An arginine stood out among the leucines and glutamines of a largely helical site on the target, a bacterial anti-sigma factor antagonist. The binder was a nanobody, numbered here sequentially along its chain. Nothing was tested at the bench: all structures and effects on binding were model predictions.

Target sequence: MSLQITSSQSDAGVMIKLTGTVDTKTAPDLLLKLTELDLPSLSELKVDMHEMTFMSSAGLRALLFAKQKMDQNSTLIVYGACDGVVDTIKKTGLTQAIVISEE

Starting nanobody: EVQLVESGGGLVQAGGSLRLSCVASGIISDIVIYAWYRQPPGNERDWVATIFGSLQFYADSVKGRFTVSRDNAKNTLYLQMNSLEPEDTATYYCWDSLRDIWGQGTLVTVSS

Backbone model:
């Protein structure tokens, strides 16, 4: 299982792109990448999941950790999340922390 | 093996308050998603509140009236319910997302 993480600066903030799998073995890599960002200063963090094959609850917890460090008026947006991730976010009320894009 | 036990339910008049407890037999943690759900009589289980670290989220129907909290030293999650309404009548369950386990539930009945 592998995970590739790339980041880029955008006008609105930072975008990170996830390729592969986020599970118990790779979630620490995602968390480390997120903590390298200046999270309190971001107005927006975009997470592109179009090339992800799977994300476990450990991955979702890493995203929540990042949101916790961001300003309360900032936005964490996920793109291309698979149905399982979307369903979990919706059923746990996490749409209040993580915006799901239809893109 | 970890178990969750809810308590604090009972009969209360509308406008009243109750505090529910969910005691875990194991360690609870800031990096785990915990949630409260409720099941009204004859209905599906509905999401009520979620806690993760310093983040708390609430269903629109309870926002402003309910508060979720966690005491890691006591391995306990709480749901403070104020300004209770008859529509809040339900069996309340806590949920541990890491272990995917539920408590047995505690019944809350709100009378007018």
């Amino acid at each position: 299982m592998s995970l590739q993480i790339t980041s880029s600066q955008s006008d609105a903030g930072v975008m990170i792109k996830l390729t592969g799998t986020v599970d118990t073995k790779t979630a620490p890599d995602l968390l480390l990448k997120l903590t390298e960002l200046d999270l309190p200063s971001l107005s927006e963090l975009k997470v592109d999941m179009h090339e992800m094959t799977f994300m476990s609850s450990a991955g979702l917890r890493a995203l929540l950790f990042a949101k916790q460090k961001m300003d309360q008026n900032s936005t964490l947006i996920v793109y291309g999340a698979c149905d399982g991730v979307v369903d979990t976010i919706k059923k746990t009320g996490l749409t209040q922390a993580i915006v799901i894009s239809e893109e | 093996e970890v178990q969750l036990v809810e308590s604090g339910g009972g009969l209360v008049q509308a406008g009243g308050s109750l505090r529910l407890s969910c005691v875990a037999s194991g360690i609870i943690s800031d990096i785990v998603i915990y949630a409260w759900y409720r099941q009204p009589p004859g209905n599906e289980r509905d999401w009520v509140a979620t806690i993760f670290g310093s983040l708390q989220f609430y269903a629109d129907s309870v926002k402003g009236r309910f508060t979720v909290s966690r005491d890691n030293a006591k391995n306990t999650l709480y749901l403070q319910m104020n300004s209770l309404e008859p529509e809040d009548t339900a069996t309340y369950y806590c949920w541990d997302s890491l272990r995917d386990i539920w408590g047995q539930g505690t019944l809350v009945t709100v009378s007018s």

At the outset, the binder's CDR1 and CDR2 loops lay against the target helix bearing Arg61, Leu64 and Gln68, and CDR2 also reached target Leu94, Gln96 and Ala97. Binder framework residues Tyr37 and Trp47 hydrogen-bonded to the backbone of target Lys91 and Thr92, respectively. Each candidate was built on the running best, initially the starting nanobody, and its substitutions were dropped unless noted.

The first candidate was S54L+F57T, in CDR2. Ser54 had hydrogen-bonded to target Gln68 through backbone and side chain, and Phe57 had rested on target Leu94, Gln96 and Ala97. This form was predicted to perform worse than the running best. Leu54 kept only the backbone bond, while Thr57 touched target Gln96 and bonded to the backbone of target Gly93. Either substitution could have been responsible.

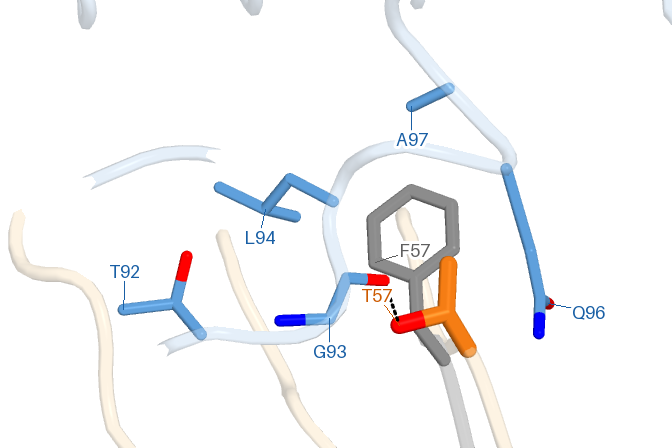
F57T beside target Gly93, Leu94 and Gln96, with the old side chain gray, the new one orange and target residues blue. Throughout, dashed lines are the polar contacts of just the one model drawn; a bond that most other predictions lack is treated as absent in the text.

I31F+S54R changed Ile31 in CDR1, whose backbone bonded to target Arg61, and Ser54, the partner of target Gln68. The prediction was that binding went up, and both were carried forward. Phe31 kept the backbone bond and laid its ring against target Arg61 and Phe65, while Arg54 lay along target Gln68 and bonded to its backbone. Both plausibly buried more surface, though their shares were unresolved.

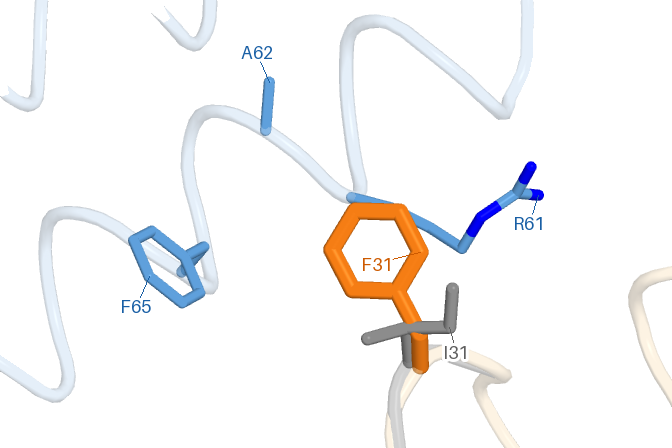
I31F with target Arg61, Ala62 and Phe65.

R54N+F57W replaced the new arginine on target Gln68 and the ring over target Leu94, Gln96 and Ala97. Had the binder taken these on, the expected result would have been a loss of binding. Asn54 gave up the bond to the target Gln68 backbone, and Trp57 additionally reached target Leu64. The wider reach evidently did not secure a better fit.

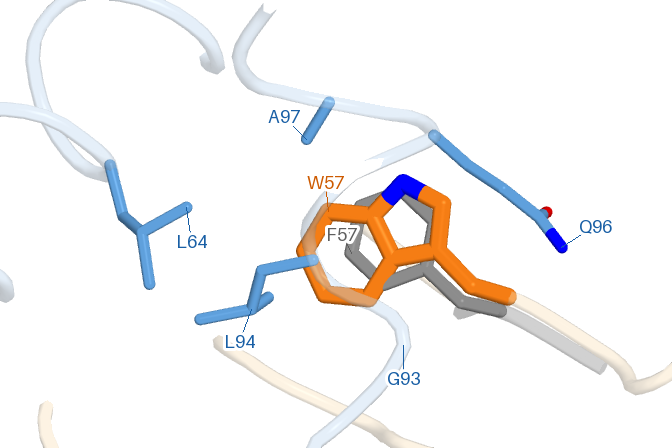
F57W with target Leu64, Leu94, Gln96 and Ala97.

L55D altered a CDR2 leucine that leaned on target Gln68. Swapped into the running best, it severely impaired predicted binding. Asp55 hydrogen-bonded to that glutamine, but binder Arg54 lost its backbone bond and packing there. A carboxylate is costly to strip of water, and one hydrogen bond probably could not repay this.

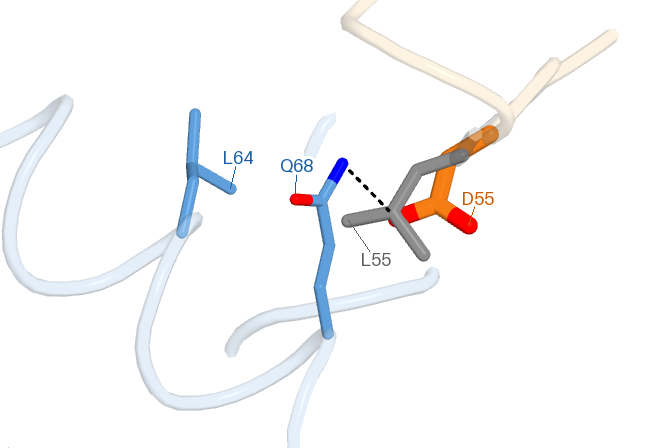
L55D with target Leu64 and Gln68.

G53Y added a ring to a CDR2 glycine that only grazed target Gln68. In the model, this form performed worse than the running best. Tyr53 settled against the glutamine, while binder Arg54 lost all its contacts with it, suggesting that the ring displaced its neighbor or reshaped the turn.

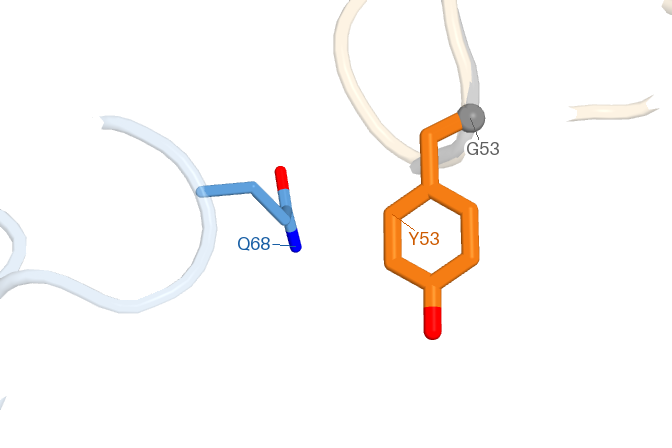
G53Y with target Gln68.

R54N was then made alone, shortening the side chain that lay along target Gln68 and bonded to its backbone. Predicted binding was essentially flat. Asn54 kept the packing and the bond from its own backbone, so arginine's extra bond seemed dispensable. This pointed to tryptophan as the liability in R54N+F57W.

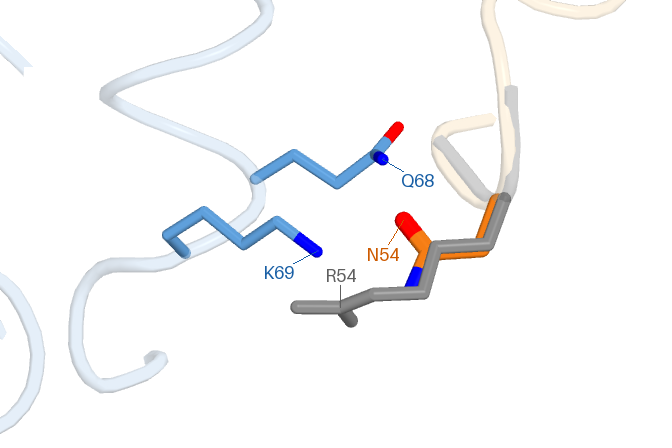
R54N with target Gln68 and Lys69.

F57A removed the CDR2 ring covering target Leu94, Gln96 and Ala97. The computed result was an improvement in binding, and the substitution was kept. Ala57 touched only target Gln96, but binder Ile33 now reached target Leu94, and binder Thr50 packed against target Thr92 and Leu94. The ring had perhaps propped the surfaces apart, which would also fit the setback with tryptophan.

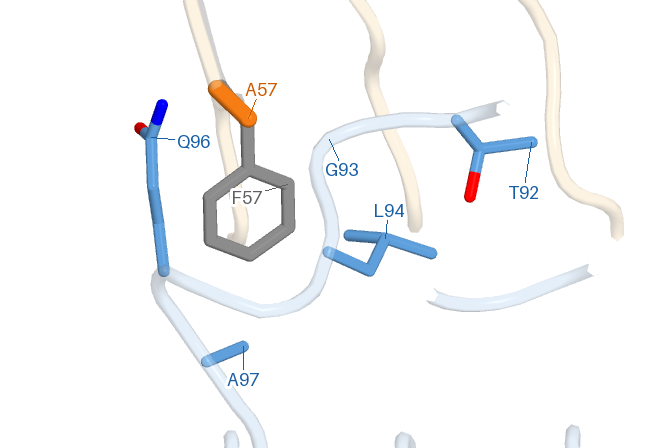
F57A with target Thr92, Leu94, Gln96 and Ala97.

F31G+L55Y changed Phe31, on target Arg61 and Phe65, and Leu55, by now nestled among target Leu64, Lys67 and Gln68. The pair sharply impaired predicted binding, and no reliable complex emerged. Glycine deleted a packing ring and tyrosine may have crowded the helix, but the effects could not be separated.

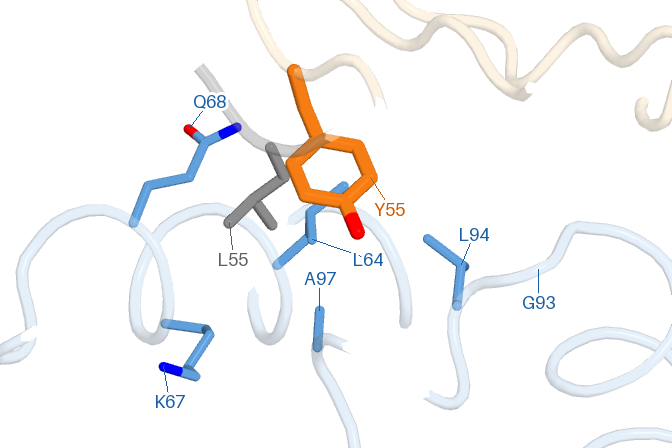
L55Y with target Leu64, Lys67 and Gln68.

F31L+R54I replaced the ring on target Arg61 and Phe65 and the arginine then bonded to the backbone of target Gln68 and Met70. This form was expected to perform worse than the running best. The binder's Leu31 no longer packed against target Arg61, and Ile54 lost both side-chain bonds. Since position 54 had tolerated asparagine, the missing ring was a plausible but unproven cause.

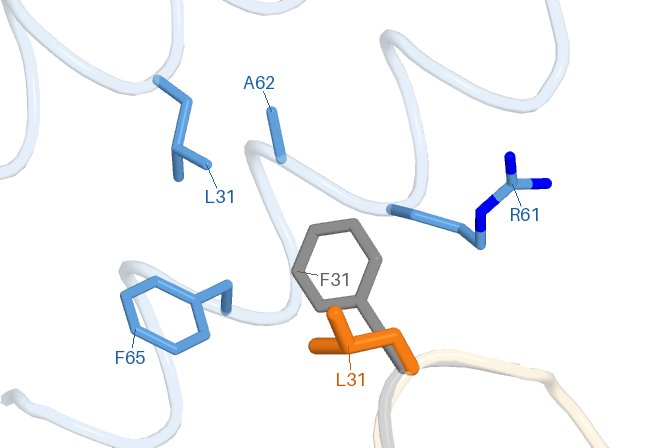
F31L with target Leu31, Arg61, Ala62 and Phe65.

I33Q+G53N+L55G+L98D spanned all three CDRs. Ile33 had sat on target Leu64 and Leu94, and Leu55 on target Leu64, Lys67 and Gln68; Gly53 and Leu98 had brushed target Gln68 and Arg61, respectively. Predicted binding fell steeply, and the binder could not be placed with confidence. The combined loss of hydrophobic side chains was a likely reason.

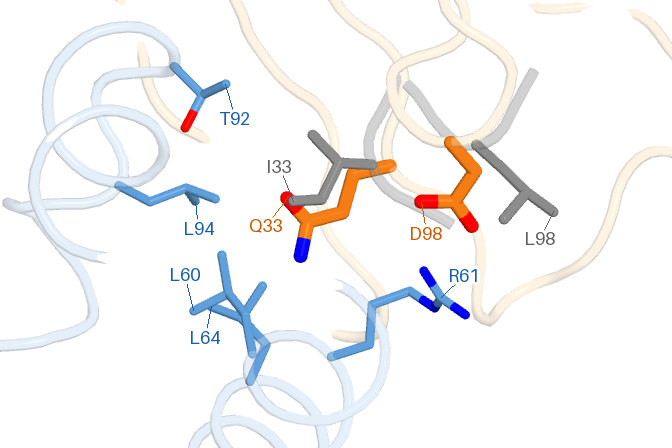
I33Q and L98D, overlaid on the earlier design's pose, with target Arg61, Leu64 and Leu94.

I33A+F52Y+G53L+A57N changed Ile33 on the two target leucines, Phe52 on target Arg61 and Leu64, Gly53 near target Gln68, and Ala57 on target Gln96. The expected result was a large loss of binding, with no dependable docking. Alanine may have left a cavity while the three larger residues crowded CDR2.

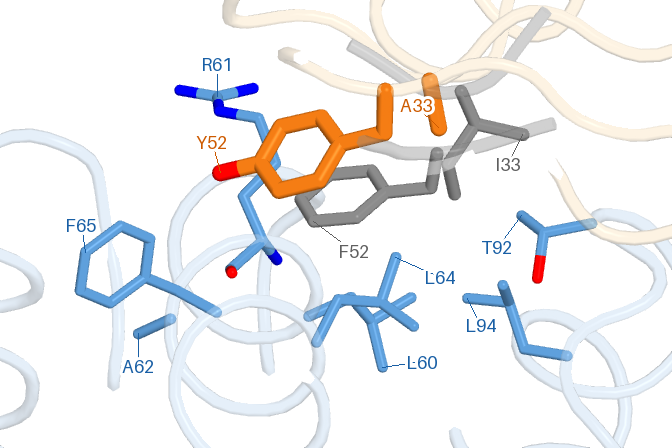
F52Y and I33A with target Arg61, Leu64, Phe65 and Leu94.

I33N+R54I again altered the isoleucine on target Leu64 and Leu94, along with the arginine at target Gln68 and Met70. It greatly impaired modelled binding and left the pose uncertain. R54I had been part of a milder setback, so suspicion fell on asparagine, a polar amide ill suited to facing leucines.

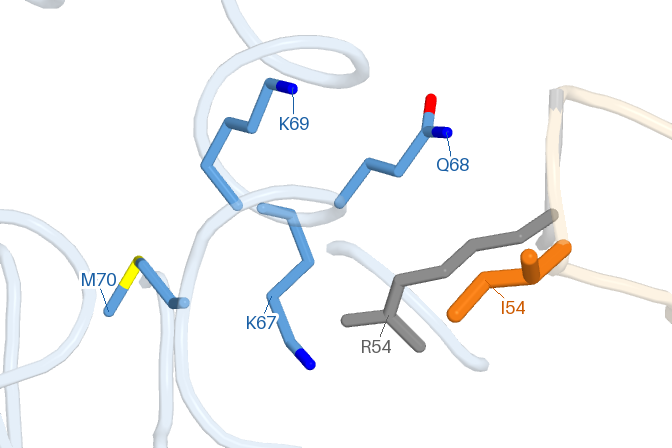
R54I with target Lys67, Gln68 and Met70.

F52Y+R54Y replaced the CDR2 ring on target Arg61 and Leu64 and the arginine at target Gln68 and Met70. This form was predicted to perform far worse than the running best. Tyr52 added a bond to the target Arg61 backbone and contact with target Phe65, while Tyr54 kept only its backbone bond to target Gln68. These contacts did not explain so large a drop.

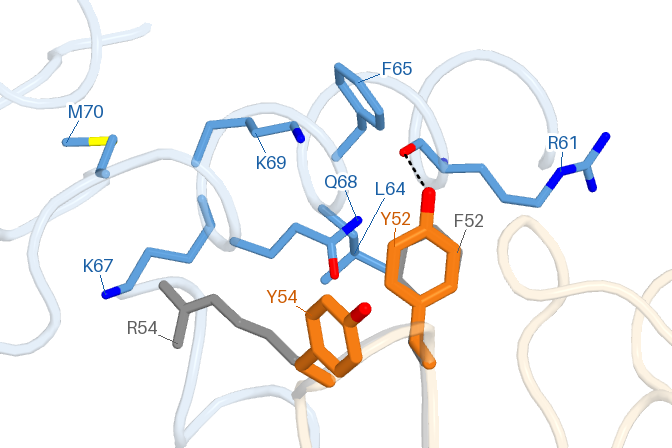
F52Y and R54Y with target Arg61, Leu64, Phe65 and Gln68.

Y58K changed a CDR2 residue whose backbone bonded to target Gln96. Computed binding stayed about level. Lys58 made the same bond, presumably because a main-chain contact depends little on the side chain.

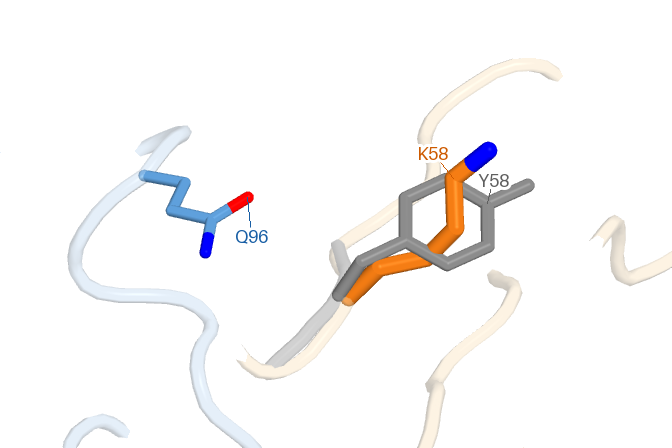
Y58K with target Gln96.

I33F+R54S enlarged the residue on target Leu64 and Leu94 and restored serine opposite target Gln68. Had the binder adopted both, a major loss of binding would have been expected. Phe33 also reached target Leu60 and Arg61, and Ser54 bonded to target Gln68 as it had originally, but binder Leu55 lost target Lys67. The ring may have wedged the interface open, although serine could have contributed.

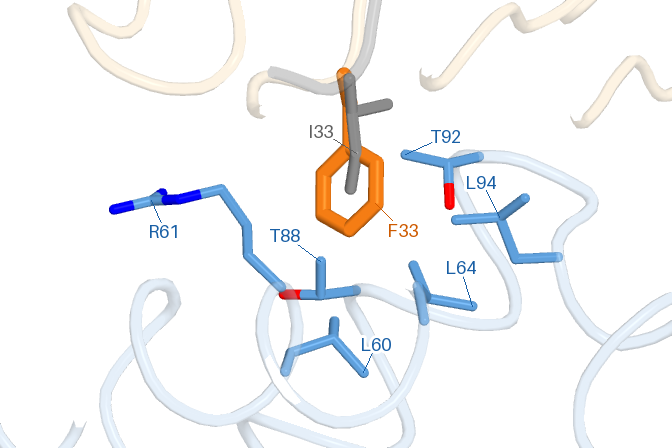
I33F with target Leu60, Arg61, Leu64 and Leu94.

L55K put a positive charge in place of the leucine among target Leu64, Lys67 and Gln68. It drastically impaired predicted binding, and no credible pose was found. Repulsion from target Lys67 was possible, but aspartate had also fared badly, so the simpler inference was that this niche favored an uncharged, hydrophobic occupant.

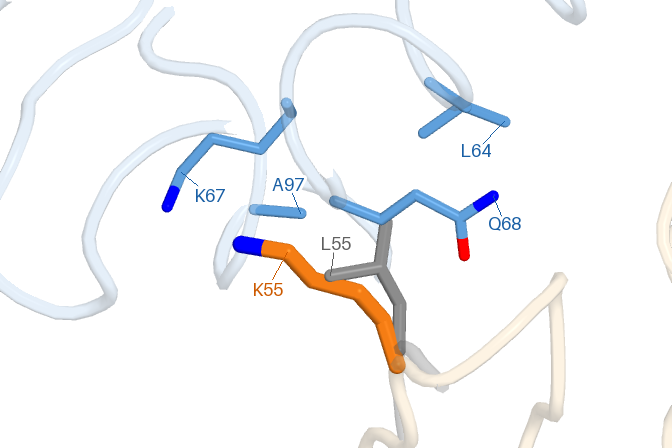
L55K, overlaid on the earlier design's pose, with target Leu64, Lys67 and Gln68.

Q56T shortened a CDR2 residue that scarcely met target Gln96. This form was predicted to perform on a par with the running best. Thr56 stayed equally peripheral, which probably left little to gain or lose.

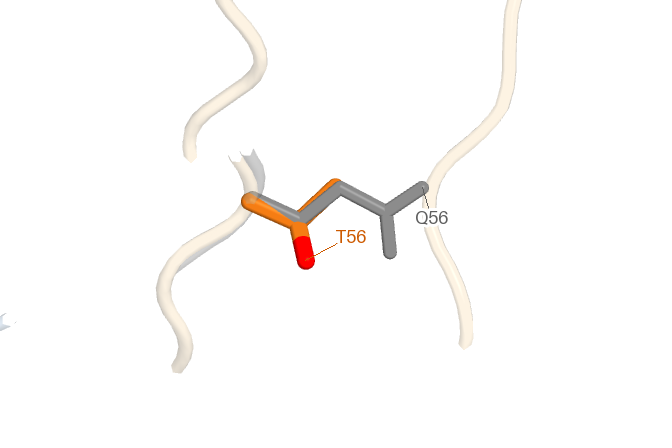
Q56T, with no target residue near enough to be drawn.

V32N+Q56T+S97Q+L98I changed residues with little hold on the target. Val32 in CDR1 and Leu98 in CDR3 had skimmed target Arg61, Gln56 had skimmed target Gln96, and Ser97 in CDR3 had no stable partner. Predicted binding rose, and all four were carried forward. Gln97 hydrogen-bonded to target Ser57 and Arg61, and Ile98 packed against that arginine, although binder Phe31 lost its backbone bond to it. Asn32 and Thr56 remained marginal, making the CDR3 pair the likelier source of the gain, though neither was tried alone.

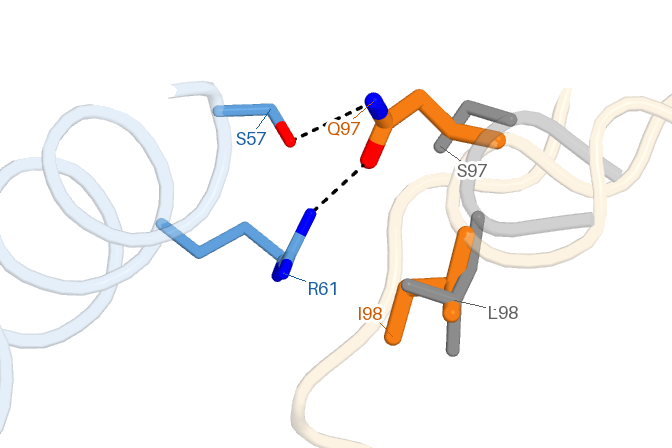
S97Q and L98I with target Ser57 and Arg61.

R54H+A57T+W95T+I98Y replaced residues touching target Gln68, Gln96, Thr92 and Arg61, respectively. The expected result was a heavy loss of binding, and the model offered no trustworthy arrangement. Removing the broad CDR3 tryptophan or adding bulk at 57 or 98 could each have disturbed the fit.

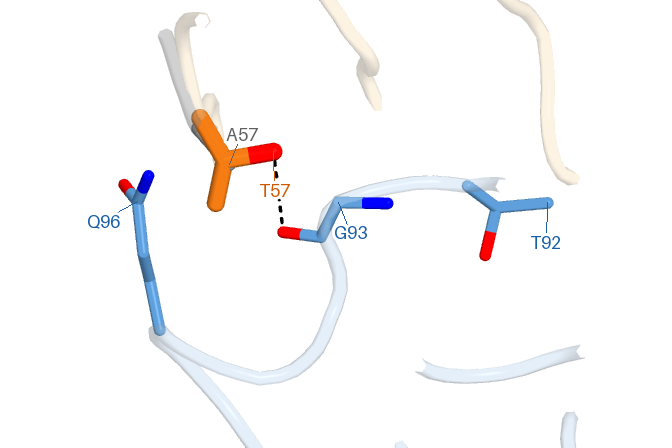
A57T with target Thr92, Gly93 and Gln96.

The best design overall carried I31F+V32N+S54R+Q56T+F57A+S97Q+L98I. It was predicted to bind far better than the starting nanobody, with a confidently modelled interface.

Final nanobody: EVQLVESGGGLVQAGGSLRLSCVASGIISDFNIYAWYRQPPGNERDWVATIFGRLTAYADSVKGRFTVSRDNAKNTLYLQMNSLEPEDTATYYCWDQIRDIWGQGTLVTVSS

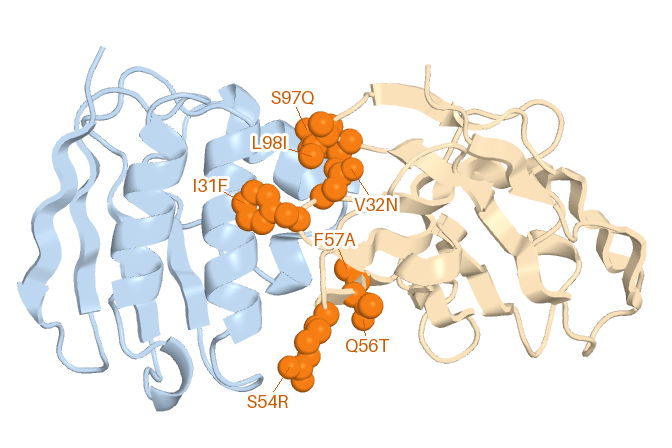
The final complex, with the target pale blue, the binder pale orange and side chains that differ from the start as orange spheres.

Overall, the predictions favored a close-fitting hydrophobic center: binder Ile33 on target Leu64 and Leu94, Phe52 on target Arg61, Leu64 and Phe65, and Leu55 against target Leu64, Lys67 and Gln68. Alanine at binder position 57 appeared to let this center seat closely. Around target Arg61, the favored combination was an aromatic ring at binder position 31, a hydrogen-bonding glutamine at 97 and an aliphatic isoleucine at 98. Binder Tyr37, Trp47, Thr50 and Trp95 held the stretch around target Thr92, though none was varied alone. Binder positions 54 and 58 bonded through their backbones and, like 56, each tolerated another side chain.

The predictions argued against either charge at binder position 55, bulk at 53 and large rings at 57. Every candidate that altered Ile33 or Phe52 also fared far worse, always alongside other substitutions. Extra contacts at one residue were a poor guide, particularly when its neighbors lost theirs.